Binder mutations against a PqqD family protein

The target is a PqqD family protein from Puniceicoccales, possibly a single domain of it. Its binding site combines hydrophobic residues with polar and acidic ones, spread over helices and loops. The starting design, a 94-residue minibinder, faces this site with helix 3, helix 4 and the loop between them.

Target sequence: MDQKQNTAIITLAGKKAELCFDRHARYRYGQMGGNLNALLTIPGQDYFQTIILIWAALDEQGRKTYPSADMLVDELTEQDERYEAVLQAAVNAGWFGKQSKKENS

Starting binder: SFSPEEIKQLEEIGEIILSKVLKIESEEEIERVIREVEELLEKEKPPEQGKRYARMFLAFALIIVSLNLEGLISDEDFEKAMANAFNRFLRFIN

Predicted complex (target, then binder):
Amino acid sequence: MDQKQNTAIITLAGKKAELCFDRHARYRYGQMGGNLNALLTIPGQDYFQTIILIWAALDEQGRKTYPSADMLVDELTEQDERYEAVLQAAVNAGWFGKQSKKENS
Amino acid sequence: SFSPEEIKQLEEIGEIILSKVLKIESEEEIERVIREVEELLEKEKPPEQGKRYARMFLAFALIIVSLNLEGLISDEDFEKAMANAFNRFLRFIN
């Protein structure tokens, strides 16, 4: 997999932002209360969990522009067609992977 | 906003998509289902925004399918997630 599979491009306030789902993004997601199972299984959580997911994957400049995930609420809607690509990028990065004795087998 | 007739049409389309994704047993079937859904949309010719919602539902559903096929979510969570995905689609079309 190249770097593009664990990245996604979205538009925020008319500017493109490249999201990267690396280990630091995963840490930020957890810090903000991110829960991928809730994203999938709990009605209405897909919107809130996706906003946290986007924020966590912003680069440093993006996080300076949006210091918290709630600042993205006004920029994004639950009907945004880009959300599935963002989720797919997190999946490609292994964020649903189980922890196992041998590298999450 | 959709008319009552358009909502009924989109509900039927969503039910067909749901039936197709629930029958997927391998990753090889995913491309076929994508093609079948595009053919369904071409045949039924719903409003363009309805097509967008249907494609969003399909994309979300296929992520759920892939996670289940790889063993990353349980069958119980798969059922919950798929029901959630379909209900999300229903909210978008009213």
């Amino acid at each position: 997999m190249d770097q593009k599979q664990n990245t996604a491009i979205i538009t925020l306030a008319g500017k493109k932002a490249e999201l990267c789902f690396d280990r630091h993004a995963r840490y930020r997601y957890g810090q903000m209360g991110g829960n991928l199972n809730a994203l999938l299984t709990i009605p209405g959580q897909d919107y809130f969990q996706t906003i946290i997911l986007i924020w966590a994957a912003l680069d440093e400049q993006g996080r300076k522009t949006y210091p918290s995930a709630d600042m993205l609420v006004d920029e994004l809607t639950e009907q945004d067609e880009r959300y599935e690509a963002v989720l797919q990028a997190a999946v490609n990065a292994g964020w649903f992977g189980k922890q196992s004795k041998k590298e999450n087998s | 906003s959709f008319s009552p007739e358009e909502i009924k049409q989109l509900e039927e389309i969503g039910e067909i998509i749901l039936s197709k994704v629930l029958k997927i047993e391998s990753e090889e079937e995913i491309e076929r289902v994508i093609r079948e859904v595009e053919e369904l949309l071409e045949k039924e010719k719903p409003p363009e925004q309805g097509k967008r919602y249907a494609r969003m539902f399909l994309a979300f559903a296929l992520i759920i399918v892939s996670l289940n096929l790889e063993g990353l979510i349980s069958d119980e969570d798969f059922e919950k997630a798929m029901a959630n995905a379909f209900n999300r689609f229903l909210r978008f079309i009213n």

All structures and binding outcomes here are computed, and none has been checked by experiment. Every mutation is in the binder, and each mutant is built on and compared with the baseline, the best design so far.

1. Binder Ile63 (helix 3) packs against target Glu84, Leu87 and Gln88, and binder Phe92 (helix 4) against target Glu78 and Gln79. What does I63R + F92L do?

Prediction: Binding is greatly impaired, and the binder shifts pose. Arg63 hydrogen-bonds to target Asn37 and rests on Leu40, while Leu92 meets target Glu84. A long, charged side chain may fit the original site poorly, though either mutation could be responsible.

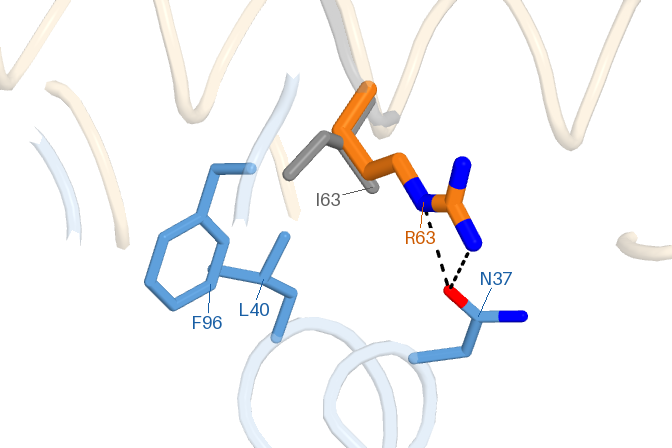
I63R near target Asn37, Leu40 and Phe96, with the old binder laid onto the new pose (old side chain gray, new orange, target residues blue). Only one of the repeated predictions is pictured each time, with dashes for its possible hydrogen bonds; the text follows the consensus of the predictions, so the two can differ.

2. Binder Tyr53 (helix 3) packs against and hydrogen-bonds to target Gln79, while binder Arg88 (helix 4) forms salt bridges with target Asp46 and Glu84. How does Y53S + R88A fare?

Prediction: Binding suffers severely, and no reliable binding arrangement emerges. Alanine cannot pair with acids and serine offers little packing surface, so both losses may contribute.

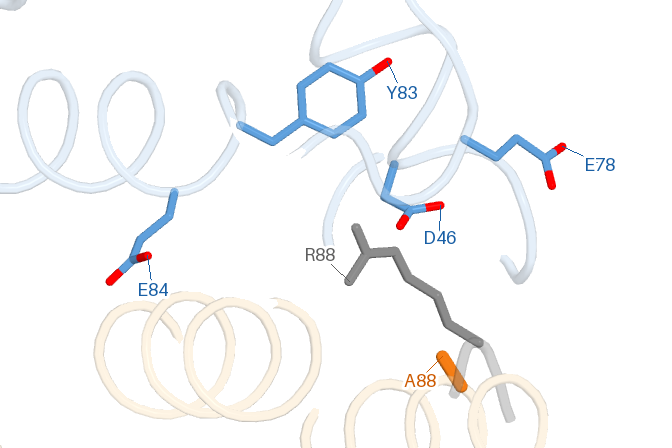
R88A near target Asp46 and Glu84.

3. Binder Arg88 bridges target Asp46 and Glu84, and binder Phe92 lies against target Glu78 and Gln79. What follows from R88K + F92D?

Prediction: This pair sharply impairs binding. Lys88 touches target Asp46 without a salt bridge, Asp92 only grazes target Gln79, and binder Tyr53 loses Gln79. Lysine probably cannot span the acids as arginine's broad tip does, and aspartate brings negative charge to an already acidic surface.

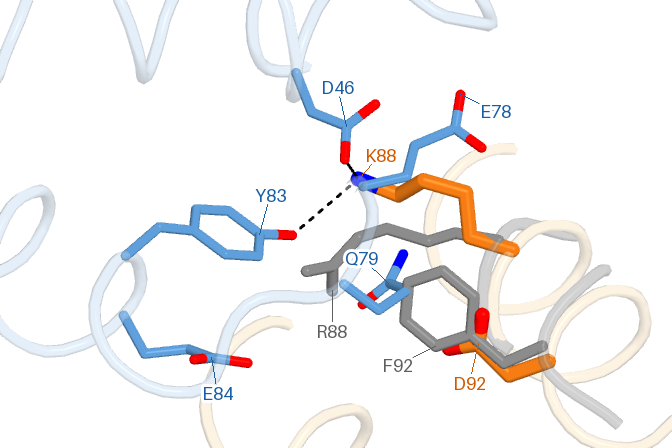
R88K + F92D near target Asp46, Glu78, Gln79 and Glu84.

4. Binder Tyr53 contacts target Gln79, and binder Leu67 (helix 3) packs against target Val91 and Phe96. What is the effect of Y53R + L67M?

Prediction: Binding is heavily impaired. The binder's placement is too uncertain for contacts to explain why, although flexible methionine might fit this hydrophobic patch less snugly than leucine.

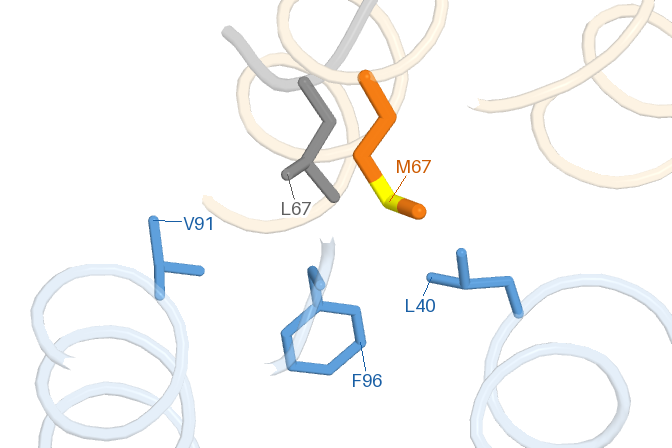
L67M near target Leu40, Val91 and Phe96.

5. Binder Ala81 (helix 4) sits against target Leu40, and binder Arg88 pairs with target Asp46 and Glu84. What happens with A81H + R88K?

Prediction: A large loss of binding results, with no dependable model of the complex. Histidine may crowd target Leu40, and lysine may again be a poor substitute for arginine.

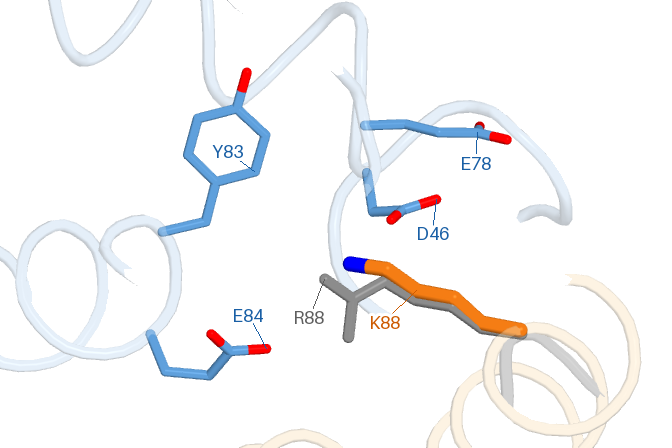
R88K near target Asp46 and Glu84, with the mutant laid onto the earlier pose.

6. Binder Ile63 touches target Glu84, Leu87 and Gln88, while binder Leu72, in the loop, touches target Phe96. How does I63L + L72R compare?

Prediction: It impairs binding substantially. Leu63 packs against target Leu87 and Val91, and Arg72 hydrogen-bonds to the target's Phe96 backbone while contacting Lys98 and Gln99. However, binder Ala59, Leu67 and Arg91 lose target Glu84, Val91 and Asp46, respectively. The new contacts seem to come at the expense of the wider fit.

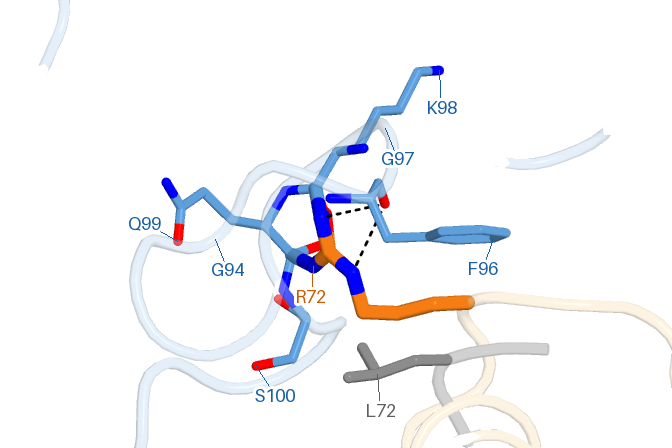
L72R near target Phe96, Lys98 and Gln99.

7. In helix 3, binder Phe60 packs against target Leu39, Leu40 and Leu87, while binder Glu70 has no lasting target contact. What does F60R + E70R do?

Prediction: Binding improves, and this mutant becomes the baseline. Arg60 packs against target Glu84 and forms a salt bridge with it, binder Ile64 gains target Leu40, and Arg70 just brushes target Val91. The salt bridge plausibly outweighs the lost aromatic packing, though removing Glu70's negative charge could also help.

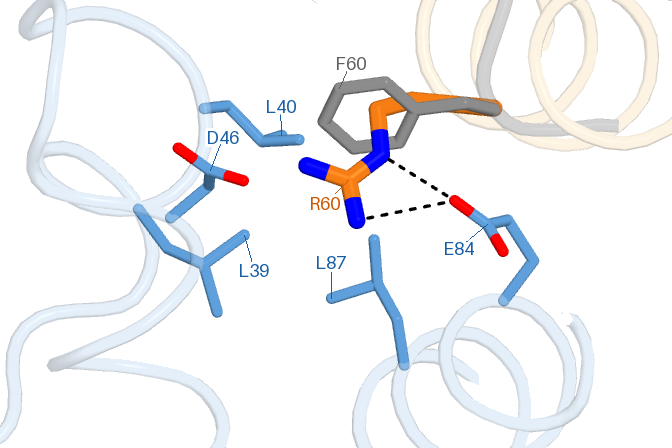
F60R near target Leu39, Leu40, Glu84 and Leu87.

8. Binder Ala59 (helix 3) rests on target Glu84, and binder Ile63 now contacts target Leu87 and Gln88. What comes of A59G + I63F?

Prediction: Binding falls steeply. Phe63 reaches target Leu40, Leu87, Val91 and Phe96, but binder Ile73 loses Phe96, and Gly59 scarcely meets target Glu84. The ring may displace neighboring packing, and glycine may loosen the helix.

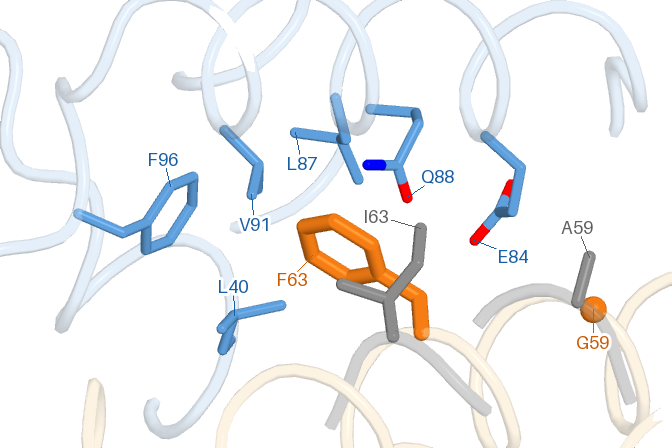
A59G + I63F near target Leu40, Glu84, Leu87, Val91 and Phe96.

9. Binder Asn84 (helix 4) hydrogen-bonds to the backbone of target Leu40, and binder Arg88 bridges target Asp46 and Glu84. How does N84Q + R88D fare?

Prediction: The pair severely impairs binding and leaves the binder's position unresolved. Aspartate probably repels the acids that arginine attracted, and the longer glutamine may miss the backbone bond.

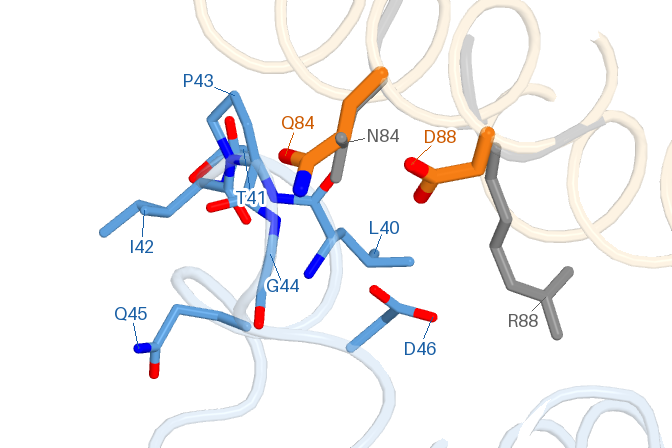
N84Q + R88D near target Leu40 and Asp46, with the mutant laid onto the earlier pose.

10. Binder Ile73, in the loop, packs against target Phe96, while binder Asp77 (helix 4) hydrogen-bonds to target Asn37 and touches Thr41. What follows from I73W + D77E?

Prediction: Binding is impaired. Trp73 lies against target Leu40 instead, Glu77 makes only marginal contact with target Asn37 and Thr41, and binder Lys80 loses Thr41. Both replacements may be too large to preserve the local geometry.

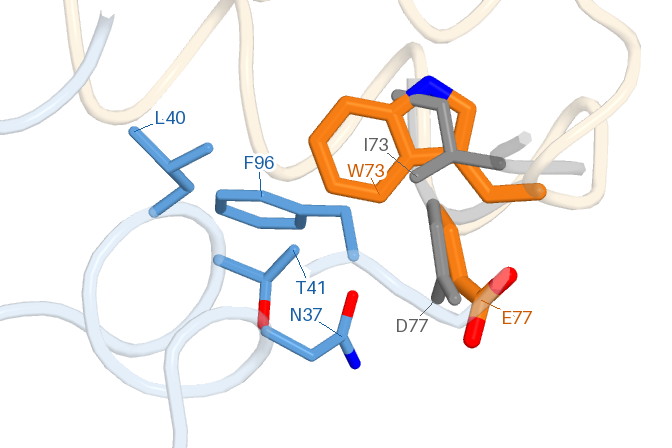
I73W + D77E near target Asn37, Leu40, Thr41 and Phe96.

11. Neither binder Gly14 (helix 1) nor binder Ala54 (helix 3) has a consistent target contact. What is the effect of G14A + A54L?

Prediction: Binding is essentially unchanged, and the baseline stays. Neither new side chain engages the target, which probably explains the tolerance.

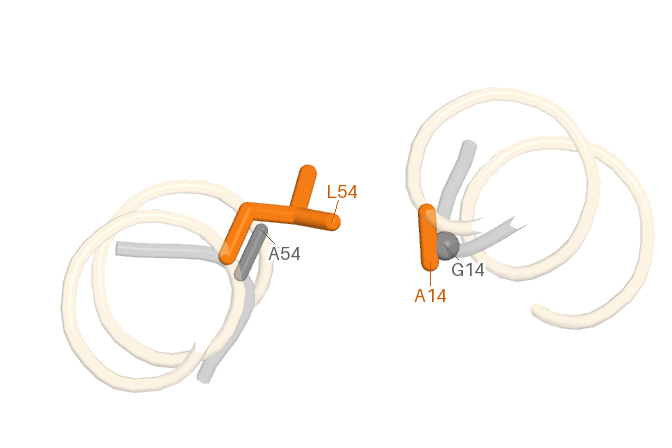
G14A + A54L, with no target residue close enough to draw.

12. In helix 4, binder Lys80 packs against target Thr41, and binder Ala81 against target Leu40. What happens with K80I + A81V?

Prediction: These mutations impair binding. Val81 contacts target Leu40 and Thr41, while Ile80 hardly reaches Thr41. Despite gains elsewhere, binder Ile64 and Ile73 lose their hydrophobic partners, and binder Asp77 loses its hydrogen bond to target Asn37. Branched side chains here may nudge the helix out of position.

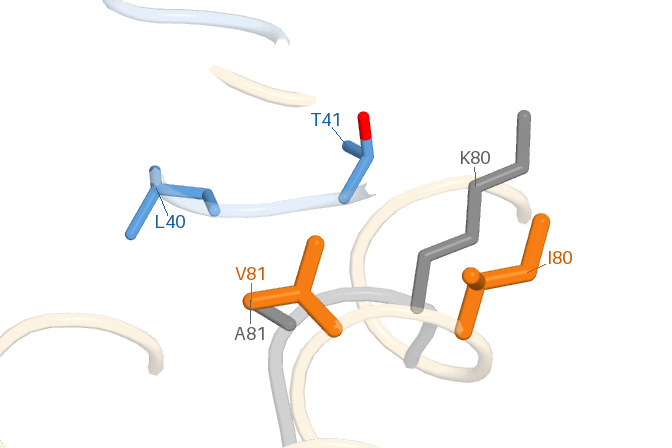
K80I + A81V near target Leu40 and Thr41.

13. Binder Arg60 forms a salt bridge with target Glu84, and binder Leu72 now only skims target Phe96 and Gly97. How does R60N + L72F compare?

Prediction: Binding weakens. Phe72 packs against target Phe96 and Gly97, and Asn60 still touches target Glu84, but without the salt bridge. Binder Met56 and Arg88 gain contacts while binder Ile64 and Ile73 lose theirs. The result is consistent with a useful positive charge at position 60, without isolating it.

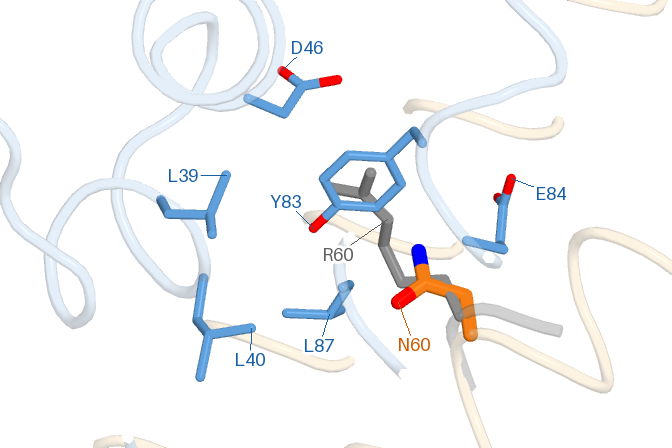
R60N near target Leu40, Asp46, Glu84 and Leu87.

14. Binder Tyr53 packs against target Gln79, and binder Lys80 against target Thr41. What does Y53E + K80S do?

Prediction: The mutant shows impaired binding. Ser80 keeps target Thr41, but Glu53 has little contact with target Gln79. Although other contacts appear, binder Ile64 loses target Leu40 and binder Asp77 loses Thr41. Making the binder more negative probably suits this acidic site poorly.

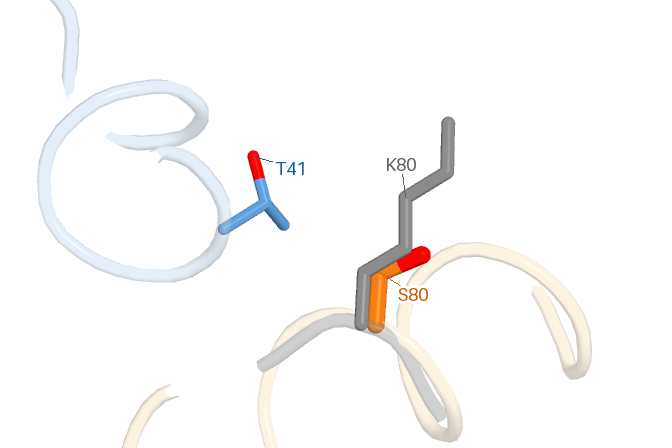
K80S beside target Thr41.

15. Binder Met56 (helix 3) packs against target Gln79 and Glu81, and binder Ile63 against target Leu87 and Gln88. What comes of M56A + I63R?

Prediction: Binding is greatly impaired, even though Arg63 keeps that packing and adds a salt bridge to target Glu84 and hydrogen bonds to its backbone and Gln88. Ala56 retains only target Glu81, and binder Ile64 loses target Leu40. The contacts do not readily explain so large a drop, though burying arginine near target Leu87 may be costly.

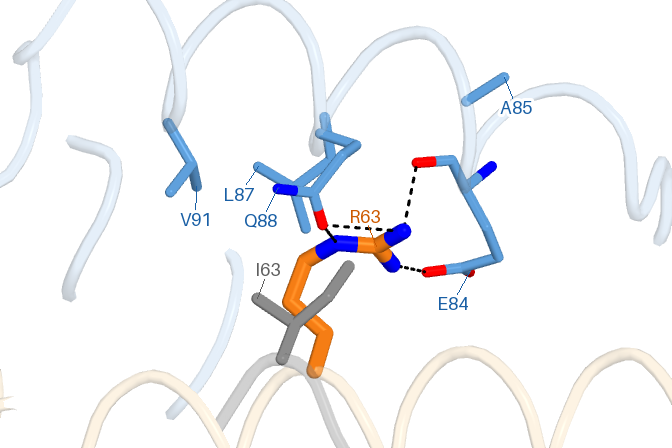
I63R near target Glu84, Leu87 and Gln88.

16. Binder Tyr53 rests on target Gln79, and binder Met56 on target Gln79 and Glu81. How does Y53L + M56S fare?

Prediction: This pair improves binding and becomes the baseline. Leu53 preserves the packing on target Gln79, Ser56 hydrogen-bonds to target Gln79 and Glu84, and binder Arg88 gains a hydrogen bond to Gln79. Serine's hydroxyl, which methionine and alanine lack, may suit this polar patch, although leucine's share is unknown.

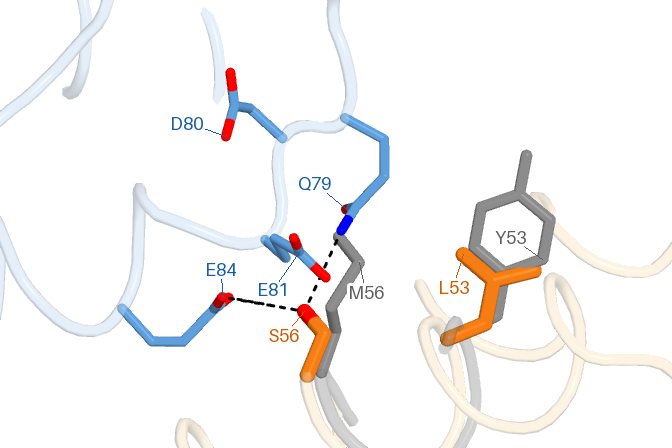
Y53L + M56S near target Gln79, Glu81 and Glu84.

The best design overall carries Y53L + M56S + F60R + E70R. It is predicted to bind far better than the start, with a confidently modelled interface.

Final binder: SFSPEEIKQLEEIGEIILSKVLKIESEEEIERVIREVEELLEKEKPPEQGKRLARSFLARALIIVSLNLRGLISDEDFEKAMANAFNRFLRFIN

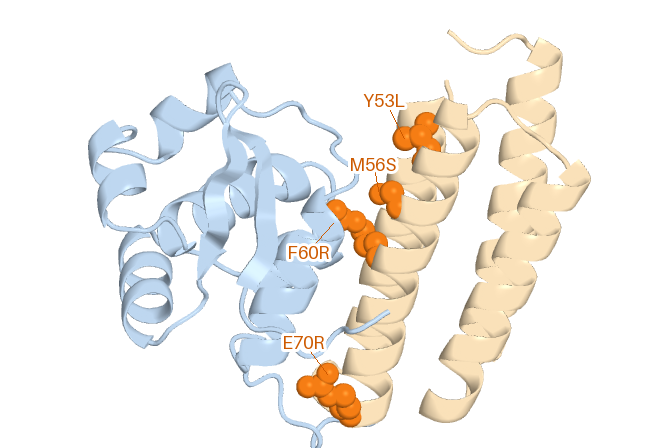
The final complex, with the target pale blue, the binder pale orange and the mutated side chains as orange spheres.

Because mutations came in pairs, individual preferences remain inferences. The predictions favor positive and polar groups facing the target's acidic region: binder Arg60 at target Glu84, Arg88 at Asp46 and Glu84, Arg91 at Asp46 and Glu78, and Ser56 at Gln79 and Glu84. Alongside them, binder Leu53 and Phe92 supply packing around target Gln79.

Against target Leu40, Leu87, Val91 and Phe96, the predictions favor medium-sized aliphatic side chains: binder Ile63, Ile64, Leu67 and Ile73. They also favor keeping binder Ala59 and Ala81 small, Lys80 against target Thr41, and the short Asp77 and Asn84 for hydrogen bonds to target Asn37 and the Leu40 backbone.

Changes to avoid, on these predictions, include replacing binder Arg88 or Ile63, even conservatively, enlarging positions 73 or 81, and adding acids at 53, 88 or 92. New contacts alone do not ensure better predicted binding, especially when existing ones are lost.